Engineer: How does an antibody grip a site that mixes greasy side chains, charges and loop backbone, each needing a different partner? The target is plant intracellular Ras-group-related LRR protein 7 from Poaceae, possibly just one domain, and the binder is an Fv.

Target: MGCCSSRSSDSPASRVTRWRSTGIVALRDARLKEVPNEVLQVGNSLRTLDLTNNKLVEIPQEIGTLANMQRLVYVFFHVQP

Starting Fv: VH: DVQLQESGPGLVKPSQSLSLTCTVTGYSITSRDLWNWIRQFPGNKLEWMGYIYQDGDTYYNPSLKSRISITRDTSKNQFFLQLNSVTTEDTATYYCAIAYDNEEYWGQGTLVTVSA VL: DIVLTQSPTIMSVSPGEKVTLTCSASSSIISLLLYWYQQKPGSSPKVWIYSASNLASGVPARFSGSGSGTSYSLTISSMEAEDAASYFCLQGFKTPLTFGGGTKLELK

In silico complex, binder last:
Amino acid sequence: MGCCSSRSSDSPASRVTRWRSTGIVALRDARLKEVPNEVLQVGNSLRTLDLTNNKLVEIPQEIGTLANMQRLVYVFFHVQP
Amino acid sequence: DVQLQESGPGLVKPSQSLSLTCTVTGYSITSRDLWNWIRQFPGNKLEWMGYIYQDGDTYYNPSLKSRISITRDTSKNQFFLQLNSVTTEDTATYYCAIAYDNEEYWGQGTLVTVSA
Amino acid sequence: DIVLTQSPTIMSVSPGEKVTLTCSASSSIISLLLYWYQQKPGSSPKVWIYSASNLASGVPARFSGSGSGTSYSLTISSMEAEDAASYFCLQGFKTPLTFGGGTKLELK
Repeated sequence: MGCCSSRSSDSPASRVTRWRSTGIVALRDARLKEVPNEVLQVGNSLRTLDLTNNKLVEIPQEIGTLANMQRLVYVFFHVQP
Repeated sequence: DVQLQESGPGLVKPSQSLSLTCTVTGYSITSRDLWNWIRQFPGNKLEWMGYIYQDGDTYYNPSLKSRISITRDTSKNQFFLQLNSVTTEDTATYYCAIAYDNEEYWGQGTLVTVSA
Repeated sequence: DIVLTQSPTIMSVSPGEKVTLTCSASSSIISLLLYWYQQKPGSSPKVWIYSASNLASGVPARFSGSGSGTSYSLTISSMEAEDAASYFCLQGFKTPLTFGGGTKLELK
């Protein structure tokens, strides 16, 4: 059953469900000071994490336990996908 | 193309302040990204000093704590480094740097010698 | 702070020989945020390997990178004269961003 209309973008559970289906989390230009906890909830479905243009000072150690991640974009050293 | 160039005095006396300018061409410092200062000591060791974000917020290496200040003048598309209370241990080549469009851009570096 | 230790400080290698440079981290880091830089005299550092194992654009295929956790390496399968330079590792996992002390690679 499809749920969530326009307001699903605000729900952590709805975001995790979408992210698990695509394997892609893109949180660009969002003024983030920390990685949202729901990113970790995507689990081993996560393949690409794009955190470009935020105010992050560290990546949680737990992100390193996500075994299938192939691409992690973080702000200072811009690398090719 | 984005270009960065460091400028400032090459000689500073101990206990004084070190002040450098990074002049940016080909890209606005208010667009996005982190605008960095990095230094390289004699013997080649590199140290990341801090950055200023496109909205003016800063983050500094804790090793430099209250001695460092990074500021900007958006009208001149420049950002600045000030390091207070310098000692001979602050002698280094100073670089400004940014990542943009899948590339990193560094200035050529400017040597600052701290000597009586 | 995460300390990156590179050894040896200087390494002399004959043309055609295999080179392995090491970088050890004081605590575990995410390999996707481990970088290598090459620097030649008179120039600023250039990113050479990103995400522990991916070659930056224009880097010869004789270079490779590997590692995870606290142990990382850069390998040159067959040393060439143009590879003589200083090499630095960098971690982008946690601020402050920290560089290794570097290894100066010389042609014997």

Analyst: Every structure and outcome here is predicted, not measured. Binder residues carry VH or VL, numbered sequentially along each chain; unprefixed residues are the target's. Each round is compared with the template, the best design so far.

Engineer: The opening replacements are VL Y35W, VL Y50K and VL T95L. The tyrosines touch F77 and V79/Q80, respectively, and the threonine hydrogen-bonds to V57's backbone. True or false: these strengthen predicted binding.

Analyst: False; it is essentially unchanged, so the template stays. Tryptophan additionally reaches H78 and V79, while lysine finds no steady partner, perhaps cancelling the benefit. Leucine keeps the backbone-to-backbone bond with V57.

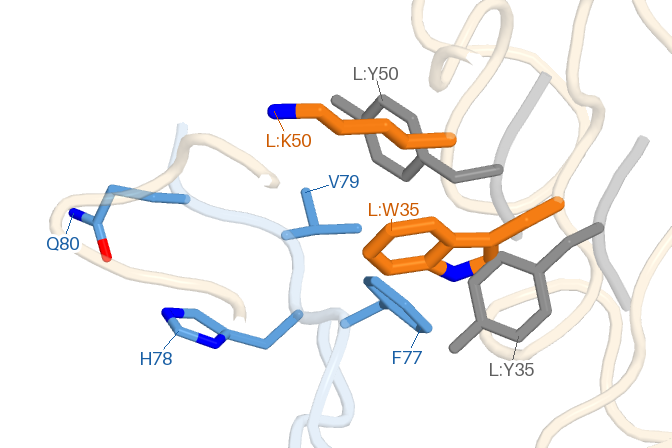
VL Y35W and VL Y50K near F77, H78, V79 and Q80, with old side chains gray, new ones orange and target residues blue. Here and below, any dashes link polar atoms that lie close in one sampled model; the text goes by what most predictions agree on, which may be fewer bonds.

Engineer: Next come VH Y100Q, VL S57G and VL L97I. The tyrosine has no steady contact, the serine grazes Q80, and the leucine rests against F76 and F77. Does this variant lose affinity?

Analyst: No, predicted affinity is preserved, without displacing the template. Glutamine and glycine make no lasting contact. Isoleucine only brushes F77, but VH I38 and VH W106 now meet that ring, which may compensate.

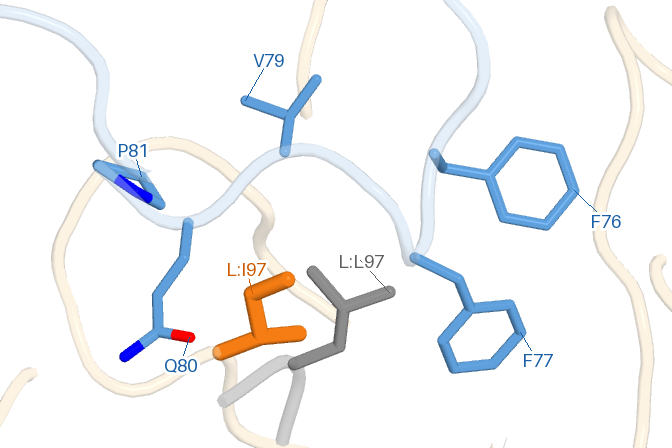
VL L97I near F76 and F77.

Engineer: VH R32 forms a salt bridge with D29 near R28, VH E104 grazes F77, and VL I30 touches I59, I63 and G64. With VH R32D, VH E104Q and VL I30L, which direction would binding move?

Analyst: Downward, most likely, and the model finds no reliable binding arrangement. Aspartate would trade attraction to D29 for repulsion, though any of the three could be responsible.

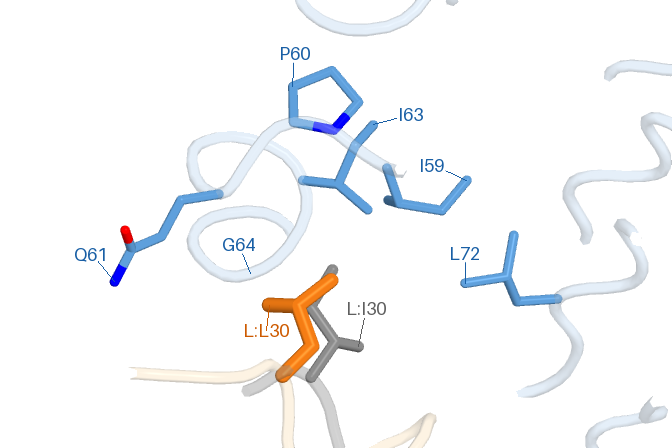
VL I30L near I59, I63 and G64.

Engineer: VH Y100 is unpartnered, VH N102 has a backbone hydrogen bond with H78, and VL L33 nestles against I59, L72 and Y74. With VH Y100S, VH N102T and VL L33I, is binding tightened or loosened?

Analyst: Loosened, by the look of the prediction, which leaves the docking uncertain. Isoleucine branches closer to the backbone than leucine and might fit that hydrophobic patch poorly, but its effect isn't isolated.

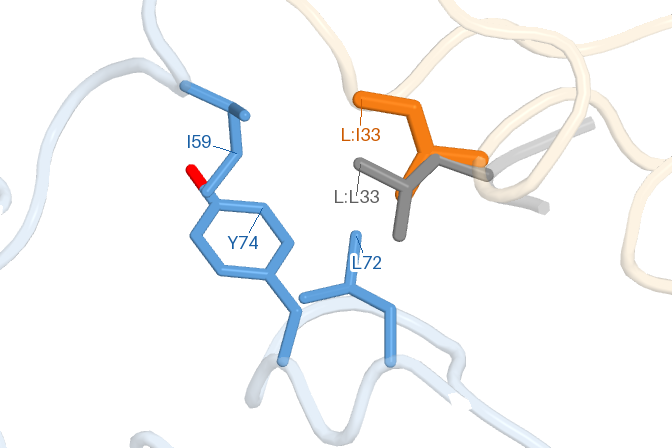
VL L33I near I59, L72 and Y74.

Engineer: VH L34 touches V75, VL L33 fills that same patch, and VL T95 bonds to V57. Is this a worse binder after VH L34F, VL L33Y and VL T95Y?

Analyst: Yes, it is predicted to bind worse, with no trustworthy placement. Three aromatic rings may simply crowd surfaces that smaller side chains already cover.

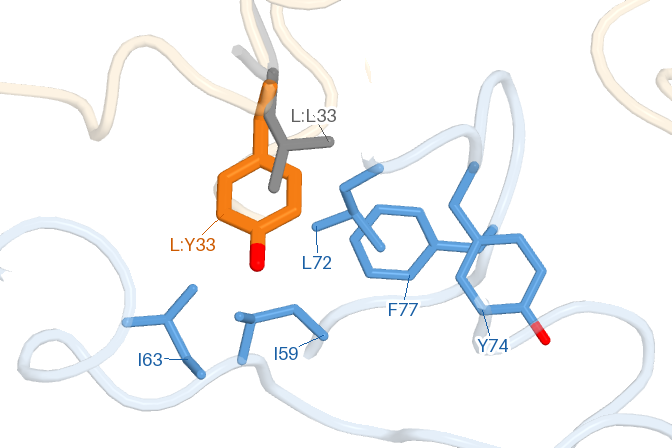
VL L33Y near I59, L72 and Y74.

Engineer: VH D57 pairs with K55, VH Y59 leans on V57, and VL I30 meets I59, I63 and G64. True or false: VH D57W, VH Y59M and VL I30F strengthen binding.

Analyst: False; predicted binding gets weaker, and the complex is poorly defined. Tryptophan gives up a salt bridge, and phenylalanine may be too bulky beside the helical I63 and G64.

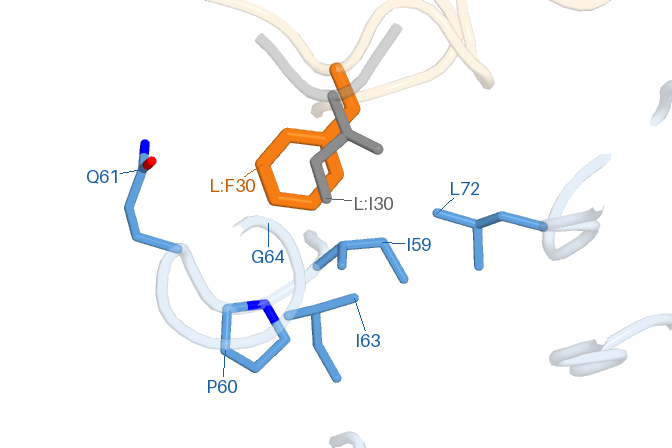
VL I30F near I59, I63 and G64.

Engineer: VL L32 touches M69, Q70 and L72. VL F93 covers I59, P60 and Q61, and VL T95 holds V57. Do VL L32A, VL F93L and VL T95R cost affinity?

Analyst: No, computed affinity holds level, and the template stands. Alanine retains only L72 and leucine only I59, while arginine adds a hydrogen bond to L56's backbone. The backbone-to-backbone bonds with I59 and V57 survive, suggesting they matter more than the phenyl ring.

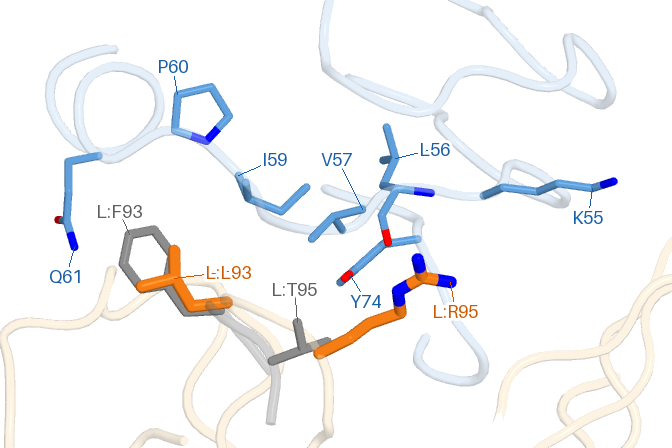
VL F93L and VL T95R near L56, V57, I59, P60 and Q61.

Engineer: VH N36 touches F76, VH Y100 nothing steadily, and VL S57 just reaches Q80. Where would VH N36Y, VH Y100G and VL S57D take binding?

Analyst: Probably nowhere; the prediction stays flat, so none is kept. The new tyrosine hydrogen-bonds to V75's backbone, glycine skims F77, and aspartate is unpartnered. The binder shifts and loses two hydrogen bonds to N53, possibly offsetting the gain.

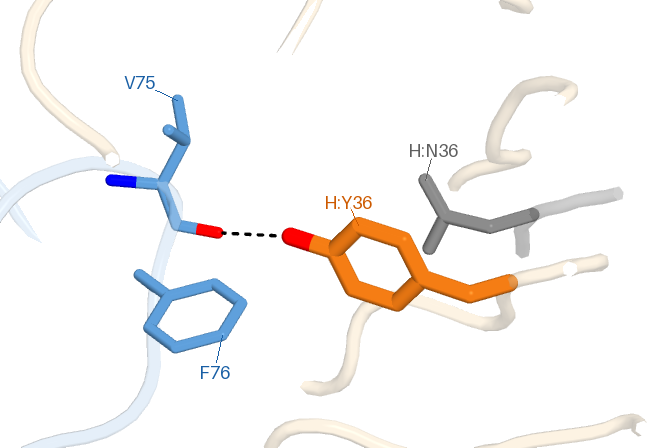
VH N36Y near V75 and F76.

Engineer: VH Y53 lies along N53, N54 and K55, VH D55 pairs with K55, and VL F93 covers I59 through Q61. Do VH Y53K, VH D55Y and VL F93S tighten or loosen the grip?

Analyst: They are predicted to loosen it, and no convincing complex emerges. Removing an acid and adding a lysine beside the positive K55 is a plausible cause.

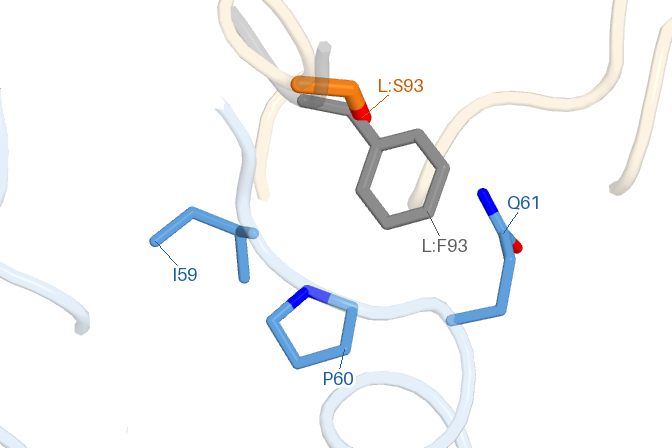
VL F93S near I59, P60 and Q61.

Engineer: Now VH D57N, VL F93Q and VL T95M. The old residues supply a K55 salt bridge and the bonds to I59 and V57, respectively. Is this a worse binder?

Analyst: No, it is predicted to bind far better, and all three enter the template. The binder shifts, and asparagine hydrogen-bonds to N53. Both VL backbone pairings persist, glutamine adds a bond to I59's backbone, and methionine reaches Y74 and V75. A polar group satisfying backbone and a flexible chain covering hydrophobic surface could both help.

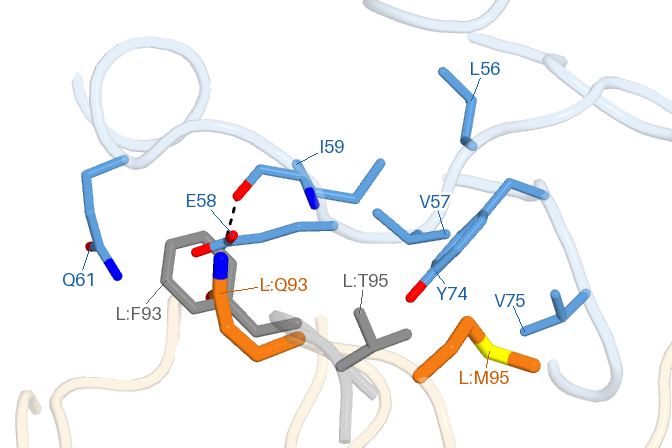
VL F93Q and VL T95M near V57, I59, Y74 and V75.

Engineer: In this template, VH A99 skims F76 through H78, VL L33 touches I59 and L72, and VL Q93 bonds twice to I59. True or false: VH A99T, VL L33F and VL Q93F strengthen binding.

Analyst: False; predicted binding is far weaker, with no dependable docking. Phenylalanine cannot make glutamine's side-chain hydrogen bond, and a ring at VL 33 may again fit badly.

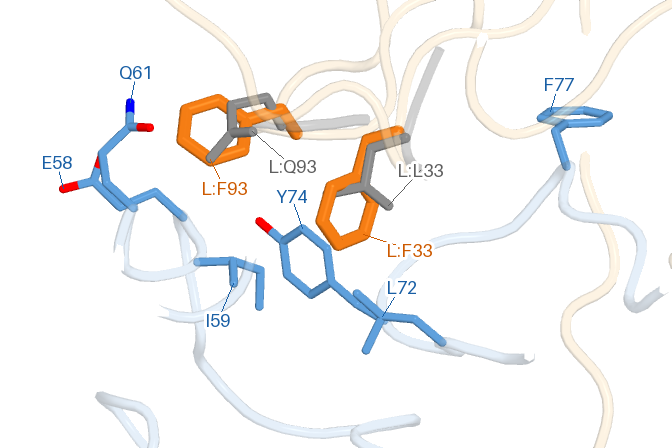
VL Q93F and VL L33F near I59, L72 and Y74.

Engineer: VH R32 contacts R28 and pairs with D29, VL Q93 holds I59, and VL K94 lies against E58. Does a variant with VH R32E, VL Q93F and VL K94Y lose affinity?

Analyst: Yes, a great deal in the prediction, and its placement is unresolved. It removes positive charges beside both D29 and E58 along with glutamine's bond, so there are several suspects.

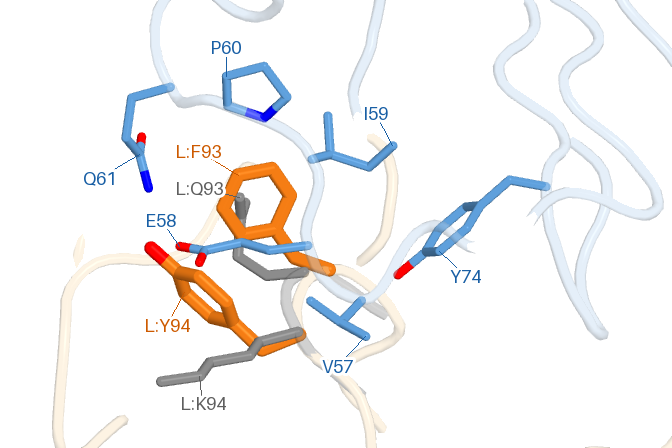
VL Q93F and VL K94Y near E58 and I59, with the variant laid onto the template's pose.

Engineer: VH N102 now touches Q80, VH E104 touches F76, and VL G92 bonds through its backbone to Y74. Which way would VH N102H, VH E104V and VL G92I move binding?

Analyst: Downward, in the model. Histidine adds P81, valine meets F77 instead of F76, and isoleucine keeps the bond while reaching V75 and F77. Contacts with T52, D29 and F76 disappear elsewhere, but the cause of the drop isn't clear.

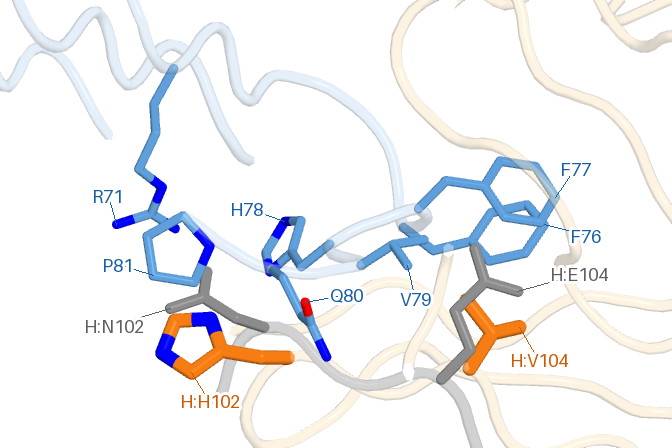
VH N102H and VH E104V near F76, F77, Q80 and P81.

Engineer: VL L32 touches M69, VL L33 meets I59 and L72, and VL S51 grazes V79. With VL L32I, VL L33N and VL S51T, is binding tightened or loosened?

Analyst: Loosened, as modelled. Isoleucine adds L72 and threonine has no steady partner. Asparagine only skims I59, L72 and Y74, so a polar amide probably serves this greasy patch less well than leucine.

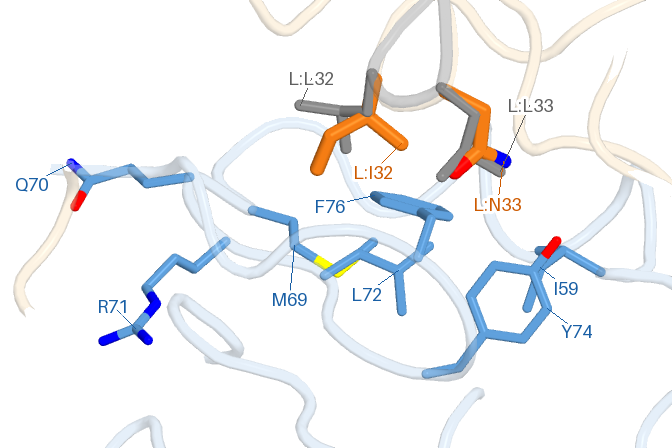
VL L32I and VL L33N near I59, M69, L72 and Y74.

Engineer: VH N57 hydrogen-bonds to N53, while VL S28 and VL G92 have backbone bonds with Q61 and Y74, respectively. Is the binder worse after VH N57D, VL S28N and VL G92A?

Analyst: No, it is predicted to bind better, and becomes the template. Aspartate restores the K55 salt bridge, asparagine adds a second bond to Q61, and alanine's methyl rests against Y74. Each could contribute. Since VH D57N is now undone, the earlier leap probably owes more to the VL pair.

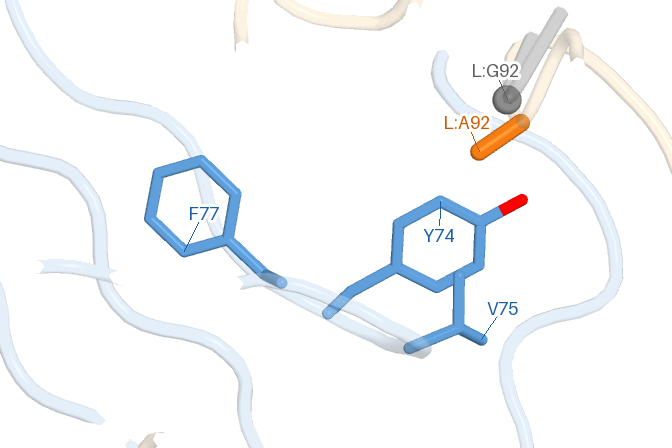
VL G92A near Y74, V75 and F77.

Engineer: VL L32 contacts M69, Q70 and L72, VL Y50 meets F77 and V79, and VL Q93 holds I59. True or false: VL L32Q, VL Y50L and VL Q93T strengthen binding.

Analyst: False; computed binding falls sharply. Glutamine merely brushes G64, and leucine H78. Threonine keeps the backbone pairing but seems too short for the extra bond to I59. VL N28 also loses its added grip on Q61.

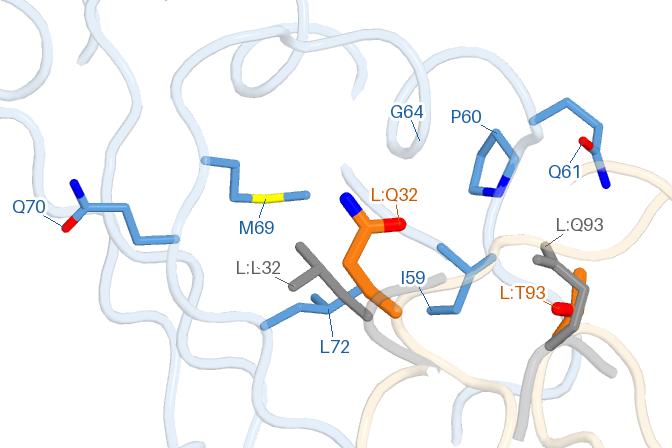
VL Q93T and VL L32Q near I59, G64, M69 and L72.

Engineer: VH Y59 touches V57, VH A99 touches F76, and VH Y100 remains unpartnered. Do VH Y59V, VH A99N and VH Y100G lose affinity?

Analyst: No, predicted affinity rises, and all three join the template. Valine still meets V57, and glycine has no steady contact. Asparagine keeps F76 and hydrogen-bonds to V75's backbone, while VH S31 gains a bond to N53. The V75 bond may help, although one from VH Y36 brought no net gain earlier.

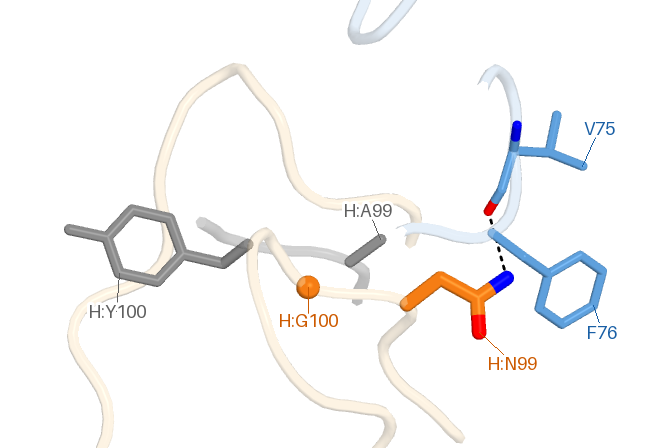
VH A99N and VH Y100G near V75 and F76.

Engineer: VH R32 pairs with D29, VH Y53 hydrogen-bonds to N54's backbone, and VL L32 spans M69 through L72. Where would VH R32M, VH Y53F and VL L32P send binding?

Analyst: Steeply downward, by prediction. Methionine touches R28, T52 and N53 but forms no salt bridge. Phenylalanine stays against N54 and K55 without the hydrogen bond, and proline retains only L72. Alanine there is tolerated in an earlier round, so the lost polar bonds or proline's rigidity are likelier causes.

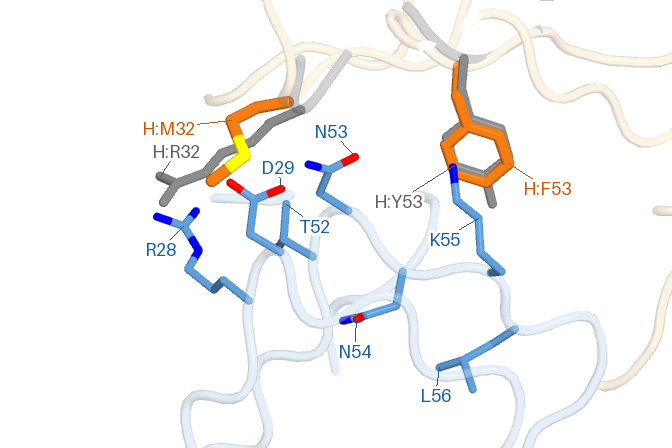
VH R32M and VH Y53F near R28, D29, N53, N54 and K55.

Engineer: Which design is best overall, and what does this target want?

Analyst: The template carrying VH Y59V, VH A99N, VH Y100G, VL S28N, VL G92A, VL F93Q and VL T95M. Its modelled interface is confident, and it is predicted to bind far better than the start.

Best design: VH: DVQLQESGPGLVKPSQSLSLTCTVTGYSITSRDLWNWIRQFPGNKLEWMGYIYQDGDTVYNPSLKSRISITRDTSKNQFFLQLNSVTTEDTATYYCAINGDNEEYWGQGTLVTVSA VL: DIVLTQSPTIMSVSPGEKVTLTCSASSNIISLLLYWYQQKPGSSPKVWIYSASNLASGVPARFSGSGSGTSYSLTISSMEAEDAASYFCLQAQKMPLTFGGGTKLELK

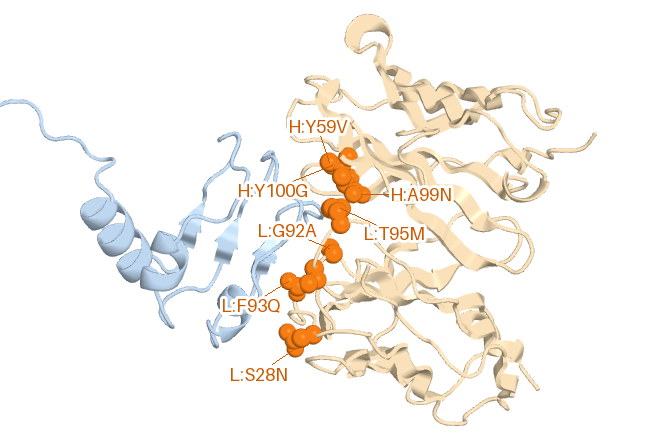
The final complex, with the target pale blue, the binder pale orange and side chains that differ from the start as orange spheres.

Analyst: With the caution that no replacement appears alone, the predictions favor backbone pairing with V57 and I59, supported by glutamine at VL 93 and methionine at VL 95. They favor amides at VL 28 for Q61 and VH 99 for V75's backbone, and a small alanine at VL 92 beside Y74. The patch from I59 to Y74 suits aliphatic side chains: isoleucine at VL 30 and leucine at VL 32 and VL 33.

On the polar side, they favor arginine at VH 32 for D29, tyrosine at VH 53 along N54, and aspartates at VH 55 and VH 57 for K55. They argue against like charges facing D29 or K55, rings at VL 30 or VL 33, any tested substitute for VL L33, and giving up VL Q93's side-chain hydrogen bond.